# Swaps in a nanobody against a bacterial DUF4258 protein

The target is a bacterial DUF4258 domain-containing protein: MDIKQLQRLYNISDSNIKWAKHCFERMQERDISINDVESCLQTGEIIEDYPDDFPHPSCLIFGYTKKNKILHIVVGSNGDTIFFITAYYPNTDKFEMDLKTRKGR

The starting nanobody, numbered sequentially along its chain: EVQLVESGGGLVQPGGSLRLSCAASGFTFLLIDISWVRQAPGKGLEWIGRIDVIGDTDYNPSLKSLVTISRDNSKNTLYLQMNSLRAEDTATYYCARDAPYEPEAFDIWGQGTTVTVSS

Modelled complex:
């Protein structure tokens, strides 16, 4: 996936945006707002790309909230629609100090 | 091909412990939530718990003290540790991917592994 294409899809119409069933639950548990996810997408970069994922390509995006906190969002897309799958604040348990590089596993 | 395959079921005595495994293939395991669900003979489905992409777990409150869910993303494998097993824990145990794109709860199911707790 291309981050610029995802940003363009997001900006065209609200009808091209869907949220996974549990995404809002995860966001509420983690105190992550819709605006935080939007800011992450608009400031973000794809740090892991999975073009062969099922049923749609998916990726992990690293970006920033409006309060300048690092956020990870998981996104899928069928080419027409952006699916927000989940969001979380990363830590160094699974990622290196840059919070972009997954630790060797 | 997209698969979830459970293993580790069998006969165990009351008070015993058992670890079930669920091997995933055909999708990106490390980016999804995944659950354990069980069905006792003649009963409905009972959700056991879920583990998310960062390792956070949610458990059915009635089972929380008896079970632990973990994942090993390097092996694409989900685990269910069960302790202090009782006859009422006799069931077929399934792993299921929490559906990321559709309104149903789960979109990929394993065929299940059977646990029998017998005195």
């Amino acid at each position: 996936m291309d981050i610029k294409q995802l940003q363009r899809l997001y900006n065209i119409s609200d009808s091209n945006i869907k949220w996974a069933k549990h995404c809002f639950e995860r966001m509420q548990e983690r105190d992550i707002s819709i605006n935080d996810v939007e800011s992450c997408l608009q400031t973000g970069e794809i740090i892991e790309d999975y073009p062969d994922d099922f049923p749609h390509p998916s990726c992990l995006i690293f970006g920033y909230t409006k309060k300048n906190k690092i956020l990870h969002i998981v996104v899928g897309s069928n080419g027409d629609t952006i699916f927000f799958i989940t969001a979380y604040y990363p830590n160094t348990d699974k990622f290196e100090m840059d919070l972009k590089t997954r630790k060797g596993r | 091909e997209v698969q979830l395959v459970e293993s580790g079921g069998g006969l165990v005595q009351p008070g015993g412990s058992l670890r079930l495994s669920c091997a995933a293939s055909g999708f990106t395991f490390l980016l999804i939530d995944i659950s354990w669900v069980r069905q006792a003979p003649g009963k409905g489905l009972e959700w056991i718990g879920r583990i998310d992409v960062i390792g956070d777990t949610d458990y059915n409150p009635s089972l929380k003290s008896l079970v632990t869910i973990s994942r090993d993303n390097s092996k694409n494998t989900l685990y269910l540790q069960m302790n202090s097993l009782r006859a009422e824990d006799t069931a077929t145990y399934y792993c299921a991917r929490d559906a990321p794109y559709e309104p149903e709860a789960f979109d990929i199911w394993g065929q299940g592994t059977t646990v029998t707790v017998s005195s």

Every structure and binding effect here is a computed prediction, with nothing measured at the bench.

## L31S

Q: Binder Leu31, in CDR1, rests against target Tyr50 and Val74. Is L31S good or bad for binding?

A: Very bad, by prediction. The mutant finds no reliable pose, probably because serine is too small and polar to cover this hydrophobic patch. The start remains the working design.

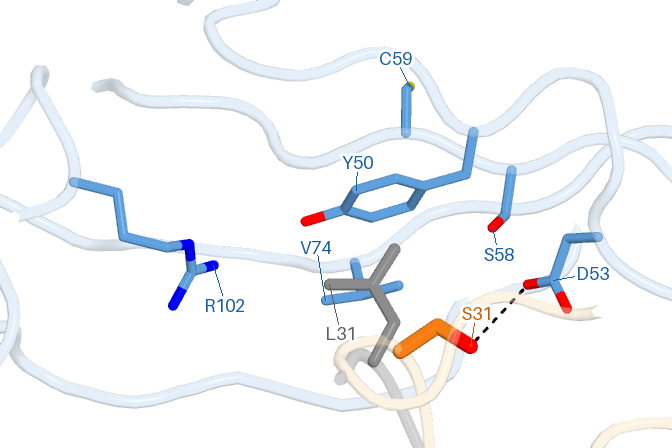
L31S is shown near target Tyr50 and Val74, with the old side chain gray, the new one orange and target residues blue. Here and below, any dashes link polar atoms that lie close in one sampled model; the text follows the consensus of the predictions, so the two can differ.

## R97L

Q: Binder Arg97, in CDR3, hydrogen-bonds to the backbone of target Phe54. What would you expect R97L to do to binding, if anything?

A: Weaken it greatly, the prediction says. No dependable complex emerges. A leucine side chain cannot donate a hydrogen bond, which may be the trouble.

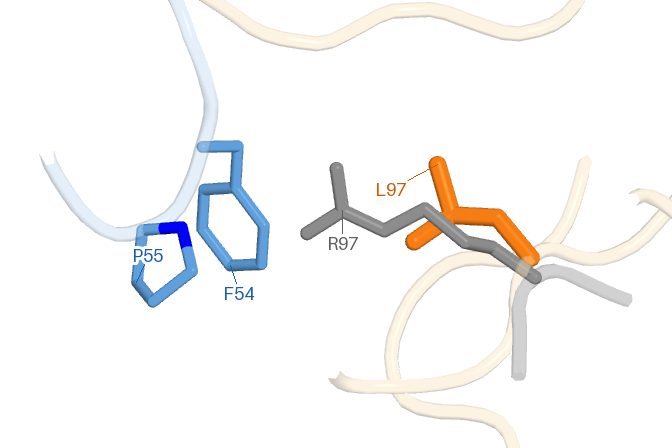
R97L is shown with target Phe54 and Pro55.

## Y101F

Q: Binder Tyr101, in CDR3, touches target Pro55, His56, Gly76, Phe83 and Ile85. Does Y101F hold the target more firmly than the working design does?

A: No, far less firmly, as modelled. Of those partners the ring keeps only Phe83 and Ile85, although binder Arg97 gains packing against target Phe54. The hydroxyl seems to help fill the pocket or seat the ring.

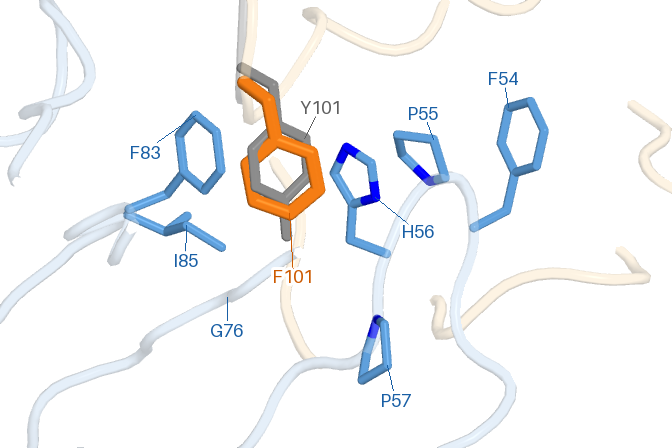
Y101F is shown among target Pro55, His56, Gly76, Phe83 and Ile85.

## P100N

Q: Consider P100N, where the binder's CDR3 proline lies against target Ile85. Does it raise, lower or preserve binding?

A: It sharply lowers predicted binding and leaves the pose uncertain. Proline offers a nonpolar surface and a constrained backbone, and losing either could matter.

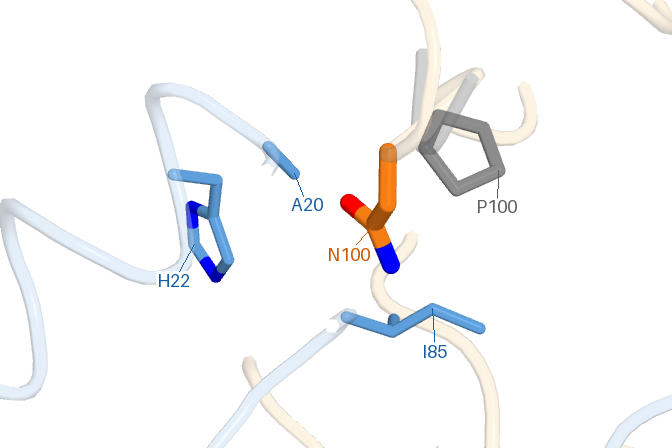
P100N is shown with target Ala20, His22 and Ile85.

## D52N

Q: Binder Asp52, in CDR2, leans on target Arg26 and forms salt bridges with it and Arg30. What do you predict D52N does to target engagement?

A: Expect much weaker engagement, with no trustworthy pose. Asparagine is about the same size but neutral, so the charge facing those arginines probably counts.

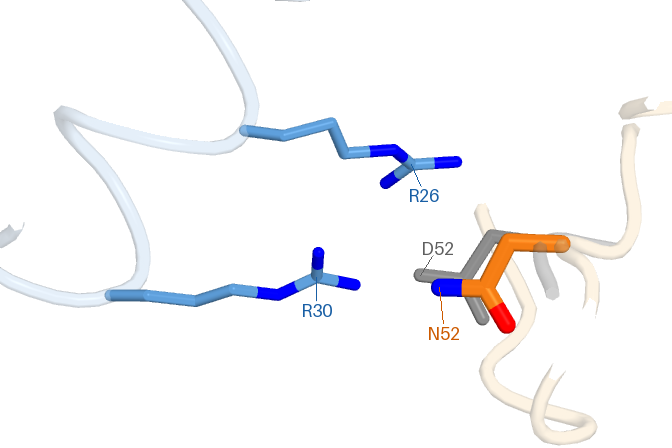
D52N is laid onto the earlier design's pose, beside target Arg26 and Arg30.

## T28K

Q: Binder Thr28, in CDR1, touches target Tyr50 and Asp53, hydrogen-bonding to the latter through both backbone and side chain. Can you tell whether T28K improves or worsens binding?

A: It worsens computed binding severely, and the mutant cannot be placed with confidence. Lysine might seem suited to an aspartate, but it is probably too long to reproduce threonine's close fit.

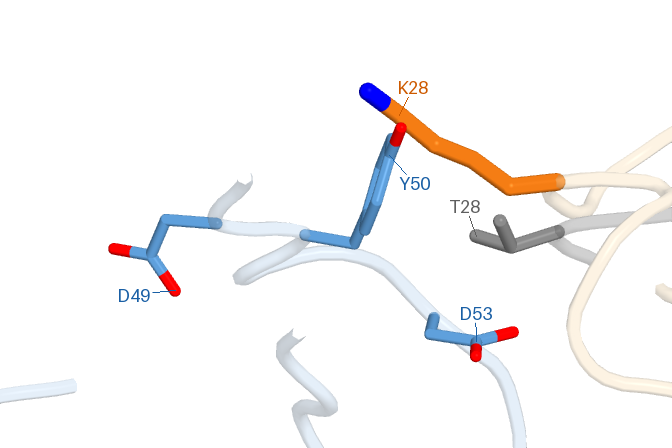
T28K is laid onto the earlier design's pose, near target Asp49, Tyr50 and Asp53.

## R97Y

Q: Return to binder Arg97 and its hydrogen bond to the backbone of target Phe54. Good or bad for binding: R97Y?

A: Bad, by a wide predicted margin, and the docking is unresolved. Tyrosine can donate a hydrogen bond, but its rigid ring may put the donor in the wrong place.

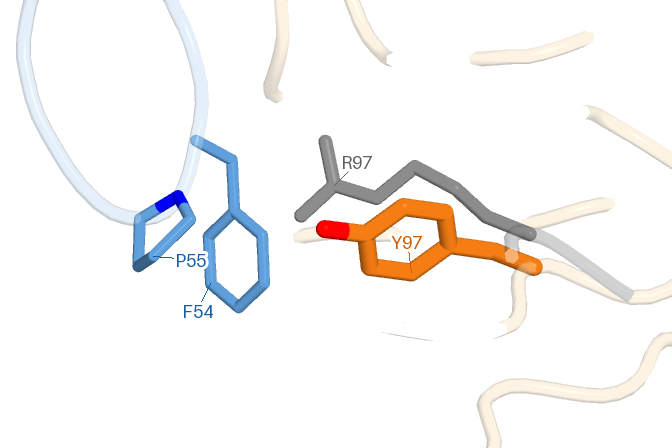
R97Y is shown beside target Phe54 and Pro55.

## F27R

Q: Binder Phe27, in CDR1, only grazes target Asp53 and Phe54. What, if anything, should F27R do to binding strength?

A: It is predicted to weaken it drastically, leaving no settled pose. Such light contacts do not explain this; perhaps the phenylalanine supports the loop from within.

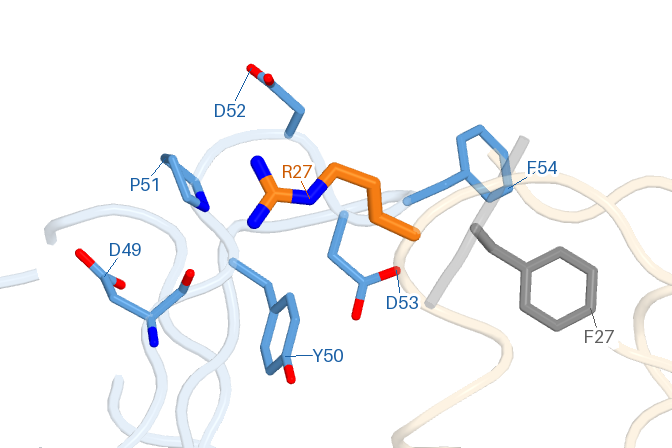
F27R is laid onto the earlier design's pose, near target Asp53 and Phe54.

## P100L

Q: Binder Pro100 sits against target Ile85. Does P100L leave the target more firmly bound?

A: No, much less firmly in the prediction, with no convincing complex. Since nonpolar leucine fails as polar asparagine does, proline's compact shape or backbone restraint is probably what matters.

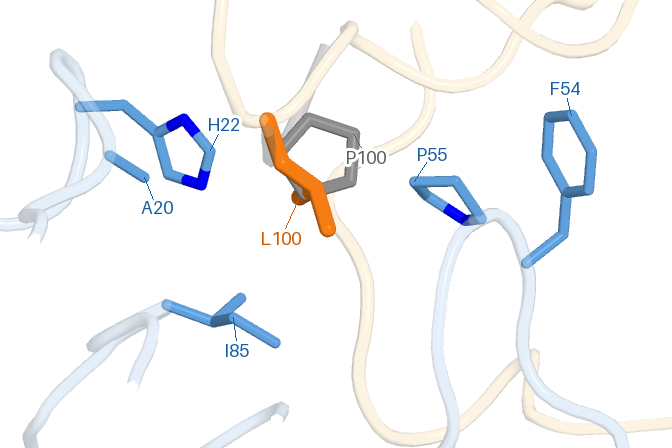
P100L is shown with target His22, Pro55 and Ile85.

## P103D

Q: Consider P103D, at a proline in the binder's CDR3 that makes no lasting contact with the target. Does binding rise, fall or hold?

A: Predicted binding rises, and this mutant becomes the working design. Binder Asp103 brushes target Lys21, and binder Arg50 gains a salt bridge to target Glu29. Meanwhile binder Asp52 loses its packing and bridge with target Arg26, and binder Asp56 its bridge with target Arg30. Attraction to the lysine or a relaxed loop may help, but these mixed changes give no clear cause.

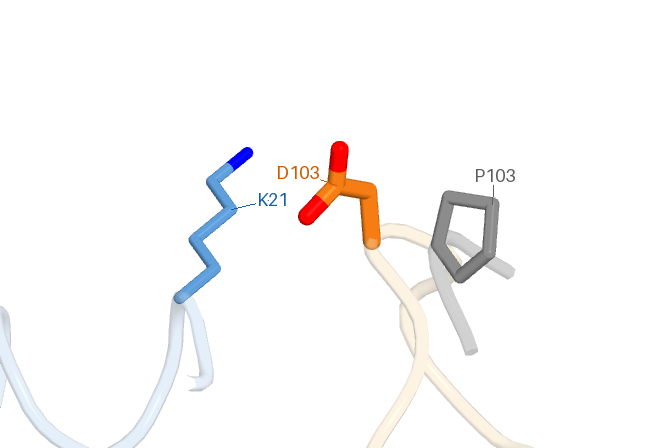
P103D is shown with target Lys21.

## I54F

Q: Binder Ile54, in CDR2, nestles against target Tyr88. What consequence do you predict for I54F?

A: Far weaker engagement is expected. The mutant has no well-defined pose, possibly because a broad ring cannot fit where the branched isoleucine does.

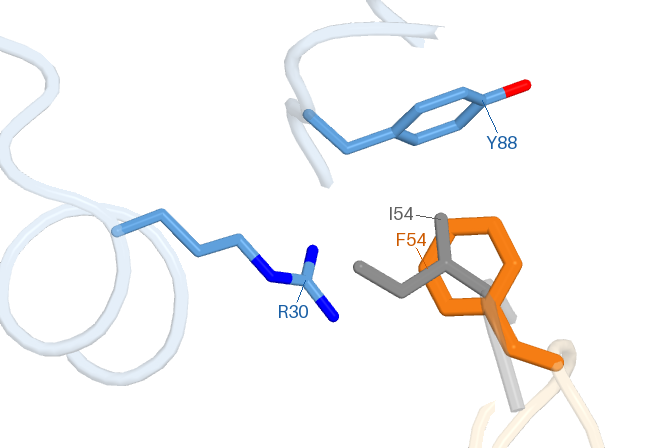
I54F is shown beside target Arg30 and Tyr88.

## R97W

Q: Binder Arg97 still hydrogen-bonds to the target backbone at Phe54. Does R97W improve or worsen binding?

A: It greatly worsens predicted binding, and no credible pose results. Leucine, tyrosine and tryptophan all fail here, suggesting a need for arginine's long, flexible, charged donor.

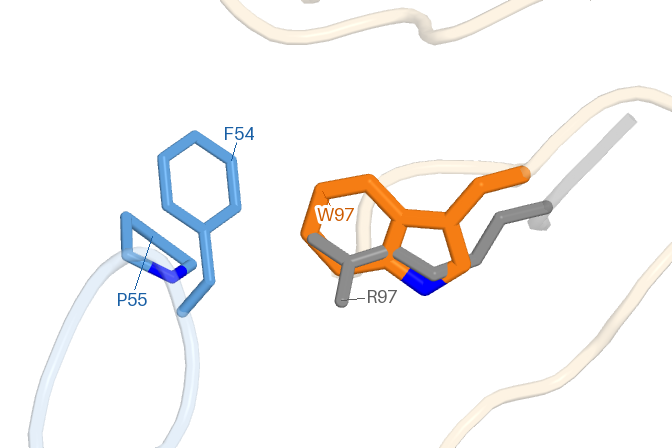
R97W is shown near target Phe54 and Pro55.

## A105P

Q: Binder Ala105, in CDR3, makes a backbone hydrogen bond to target His22. Is A105P good or bad for binding?

A: Good, as computed, so the swap joins P103D in the working design. Proline keeps the same bond, and contacts alone do not explain the gain. It may stiffen the loop in a shape suited to binding.

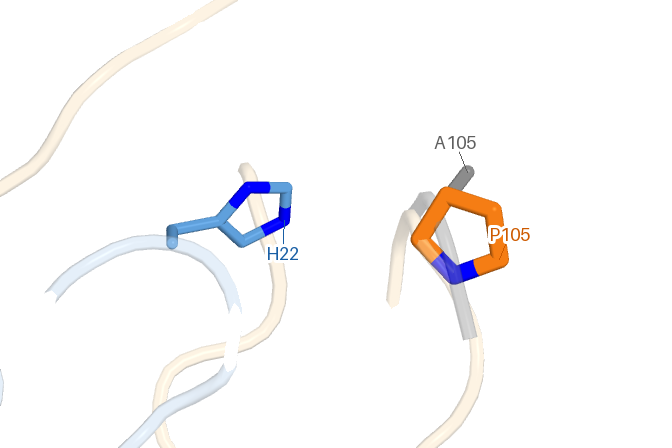
A105P is shown with target His22.

## L30Y

Q: Binder Leu30, in CDR1, lies along target Arg102. How would you expect L30Y to affect binding?

A: It weakens modelled binding a great deal. Tyrosine keeps that contact and adds packing and a hydrogen bond with target Tyr50, but binder Thr28 stops packing against target Asp53. The larger ring may nudge CDR1 out of place, so added contacts need not mean a better design.

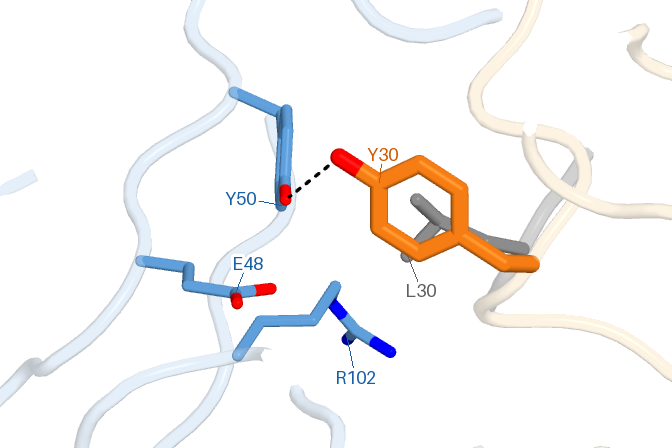
L30Y is shown with target Glu48, Tyr50 and Arg102.

## L31E

Q: Binder Leu31 covers target Tyr50 and Val74. Is the target held more firmly with L31E?

A: No, less firmly, by prediction. Glutamate keeps both contacts, reaches target Leu60, hydrogen-bonds to target Tyr88 and forms a salt bridge with target Arg102. However, it lies near the like charge of target Glu48. Among other shifts, binder Thr28 loses a hydrogen bond to target Asp53, and binder Val53 leaves target Thr86. Repulsion and the cost of burying a charge probably outweigh the gains.

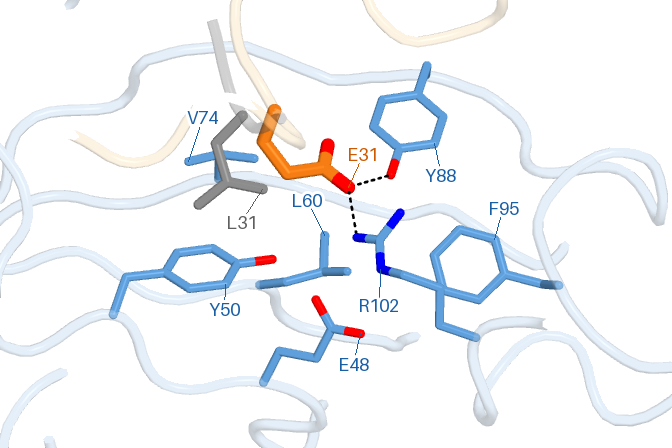
L31E is shown among target Glu48, Tyr50, Leu60, Val74, Tyr88 and Arg102.

## R50D

Q: Binder Arg50, in CDR2, forms a salt bridge with target Glu29 but sits near positively charged target Arg26. Does R50D raise, lower or preserve binding?

A: It lowers computed binding. The aspartate makes no persistent target contact, and binder Pro105 loses its backbone bond to target His22. Aspartate seems too short to profit from target Arg26, while the existing bridge is forfeited.

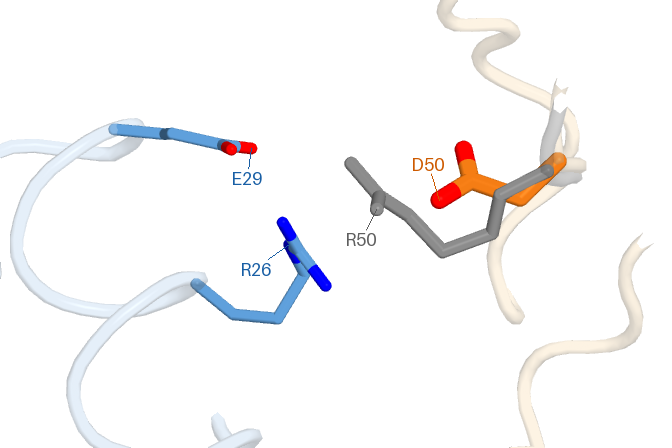
R50D is shown with target Arg26 and Glu29.

## Y101G

Q: Binder Tyr101 occupies the pocket of target Pro55, His56, Gly76, Phe83 and Ile85. What do you predict for engagement after Y101G?

A: Expect it to be far weaker. Glycine merely skims target Ala20 and Lys21. Binder Pro100 picks up target Pro55, but binder Pro105 loses its bond to target His22. An emptied pocket and a looser loop are the likely causes.

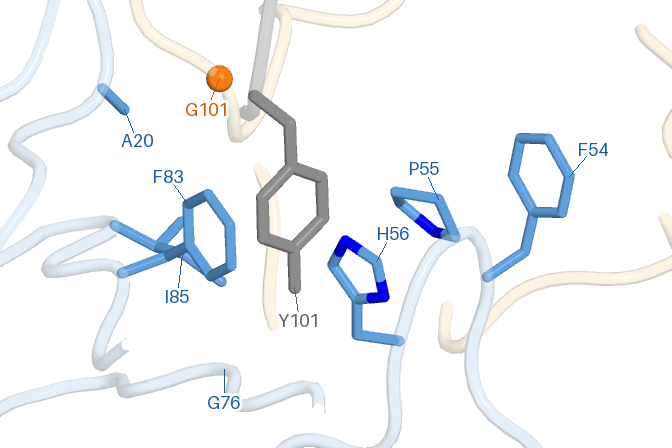
Y101G is shown with target Ala20, Pro55, His56, Phe83 and Ile85.

## I32Y

Q: Binder Ile32, in CDR1, scarcely reaches target Ile85. Can you say whether I32Y improves or worsens binding?

A: It improves predicted binding and enters the working design. Tyrosine settles against target Ile85 and Asp53 and hydrogen-bonds to the aspartate. It appears to fill spare room without displacing other contacts.

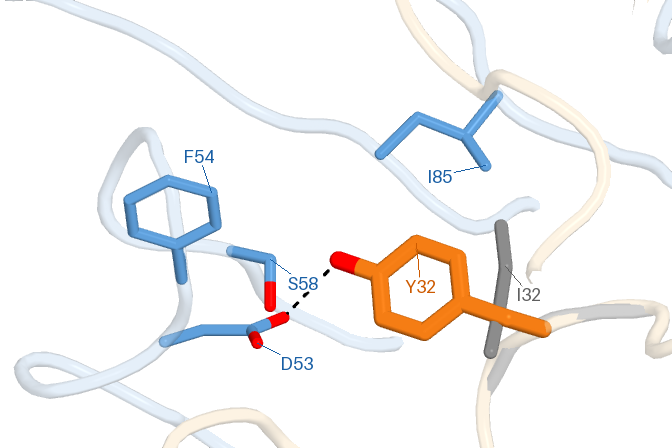
I32Y is shown near target Asp53, Phe54, Ser58 and Ile85.

## I54W

Q: Binder Ile54 now touches target Arg30 and Tyr88. Good or bad for binding: I54W?

A: Very bad, as predicted, so isoleucine stays. The mutant has no reliable placement. As with phenylalanine, the ring is probably too bulky for this spot.

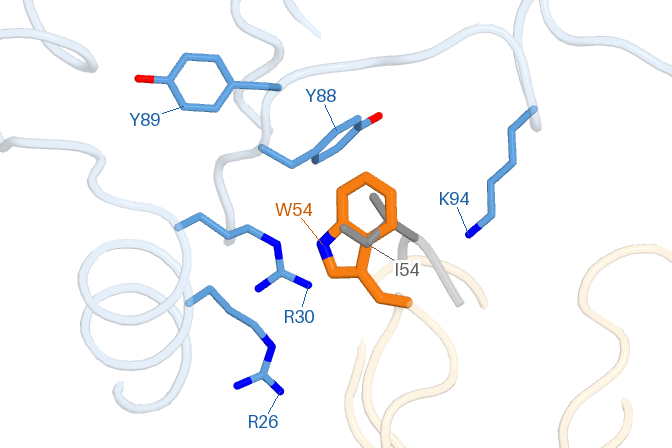
I54W is shown with target Arg26, Arg30 and Tyr88.

## What the predictions favor

The best design carries I32Y+P103D+A105P and is predicted to bind far better than the start: EVQLVESGGGLVQPGGSLRLSCAASGFTFLLYDISWVRQAPGKGLEWIGRIDVIGDTDYNPSLKSLVTISRDNSKNTLYLQMNSLRAEDTATYYCARDAPYEDEPFDIWGQGTTVTVSS

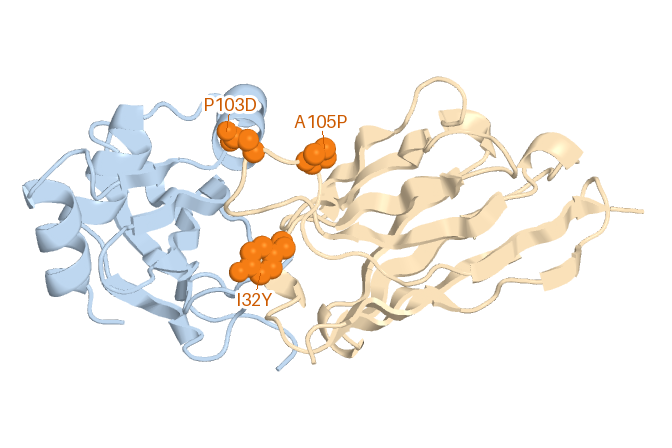
The whole final complex is shown with the target pale blue, the binder pale orange and side chains that differ from the start as orange spheres.

In the binder's CDR1, the predictions favor Thr28 and Tyr32 hydrogen-bonding to target Asp53, Leu30 against target Arg102, and hydrophobic Leu31 over target Tyr50 and Val74. Binder Phe27 is worth keeping despite its light contact.

In CDR2, they favor a negative charge at binder position 52, facing target Arg30, and a branched aliphatic residue at 54, against target Tyr88. Arginine is preferred to aspartate at binder position 50, although its bridge to target Glu29 does not persist in the final complex.

In CDR3, they favor binder Arg97 reaching the backbone of target Phe54, Pro100 on target Ile85, and Tyr101, hydroxyl included, in the neighboring pocket. Binder Asp103 and Pro105 help for less certain reasons, possibly by shaping the loop.

The predictions argue against aromatic rings at binder positions 30, 54 and 97, positive charges at 27 and 28, serine or glutamate at 31, neutralizing Asp52, replacing Pro100 and trimming Tyr101. The computed gains come where the old residue touches the target lightly, fleetingly or only through its backbone, with the well-fitted side chains left in place.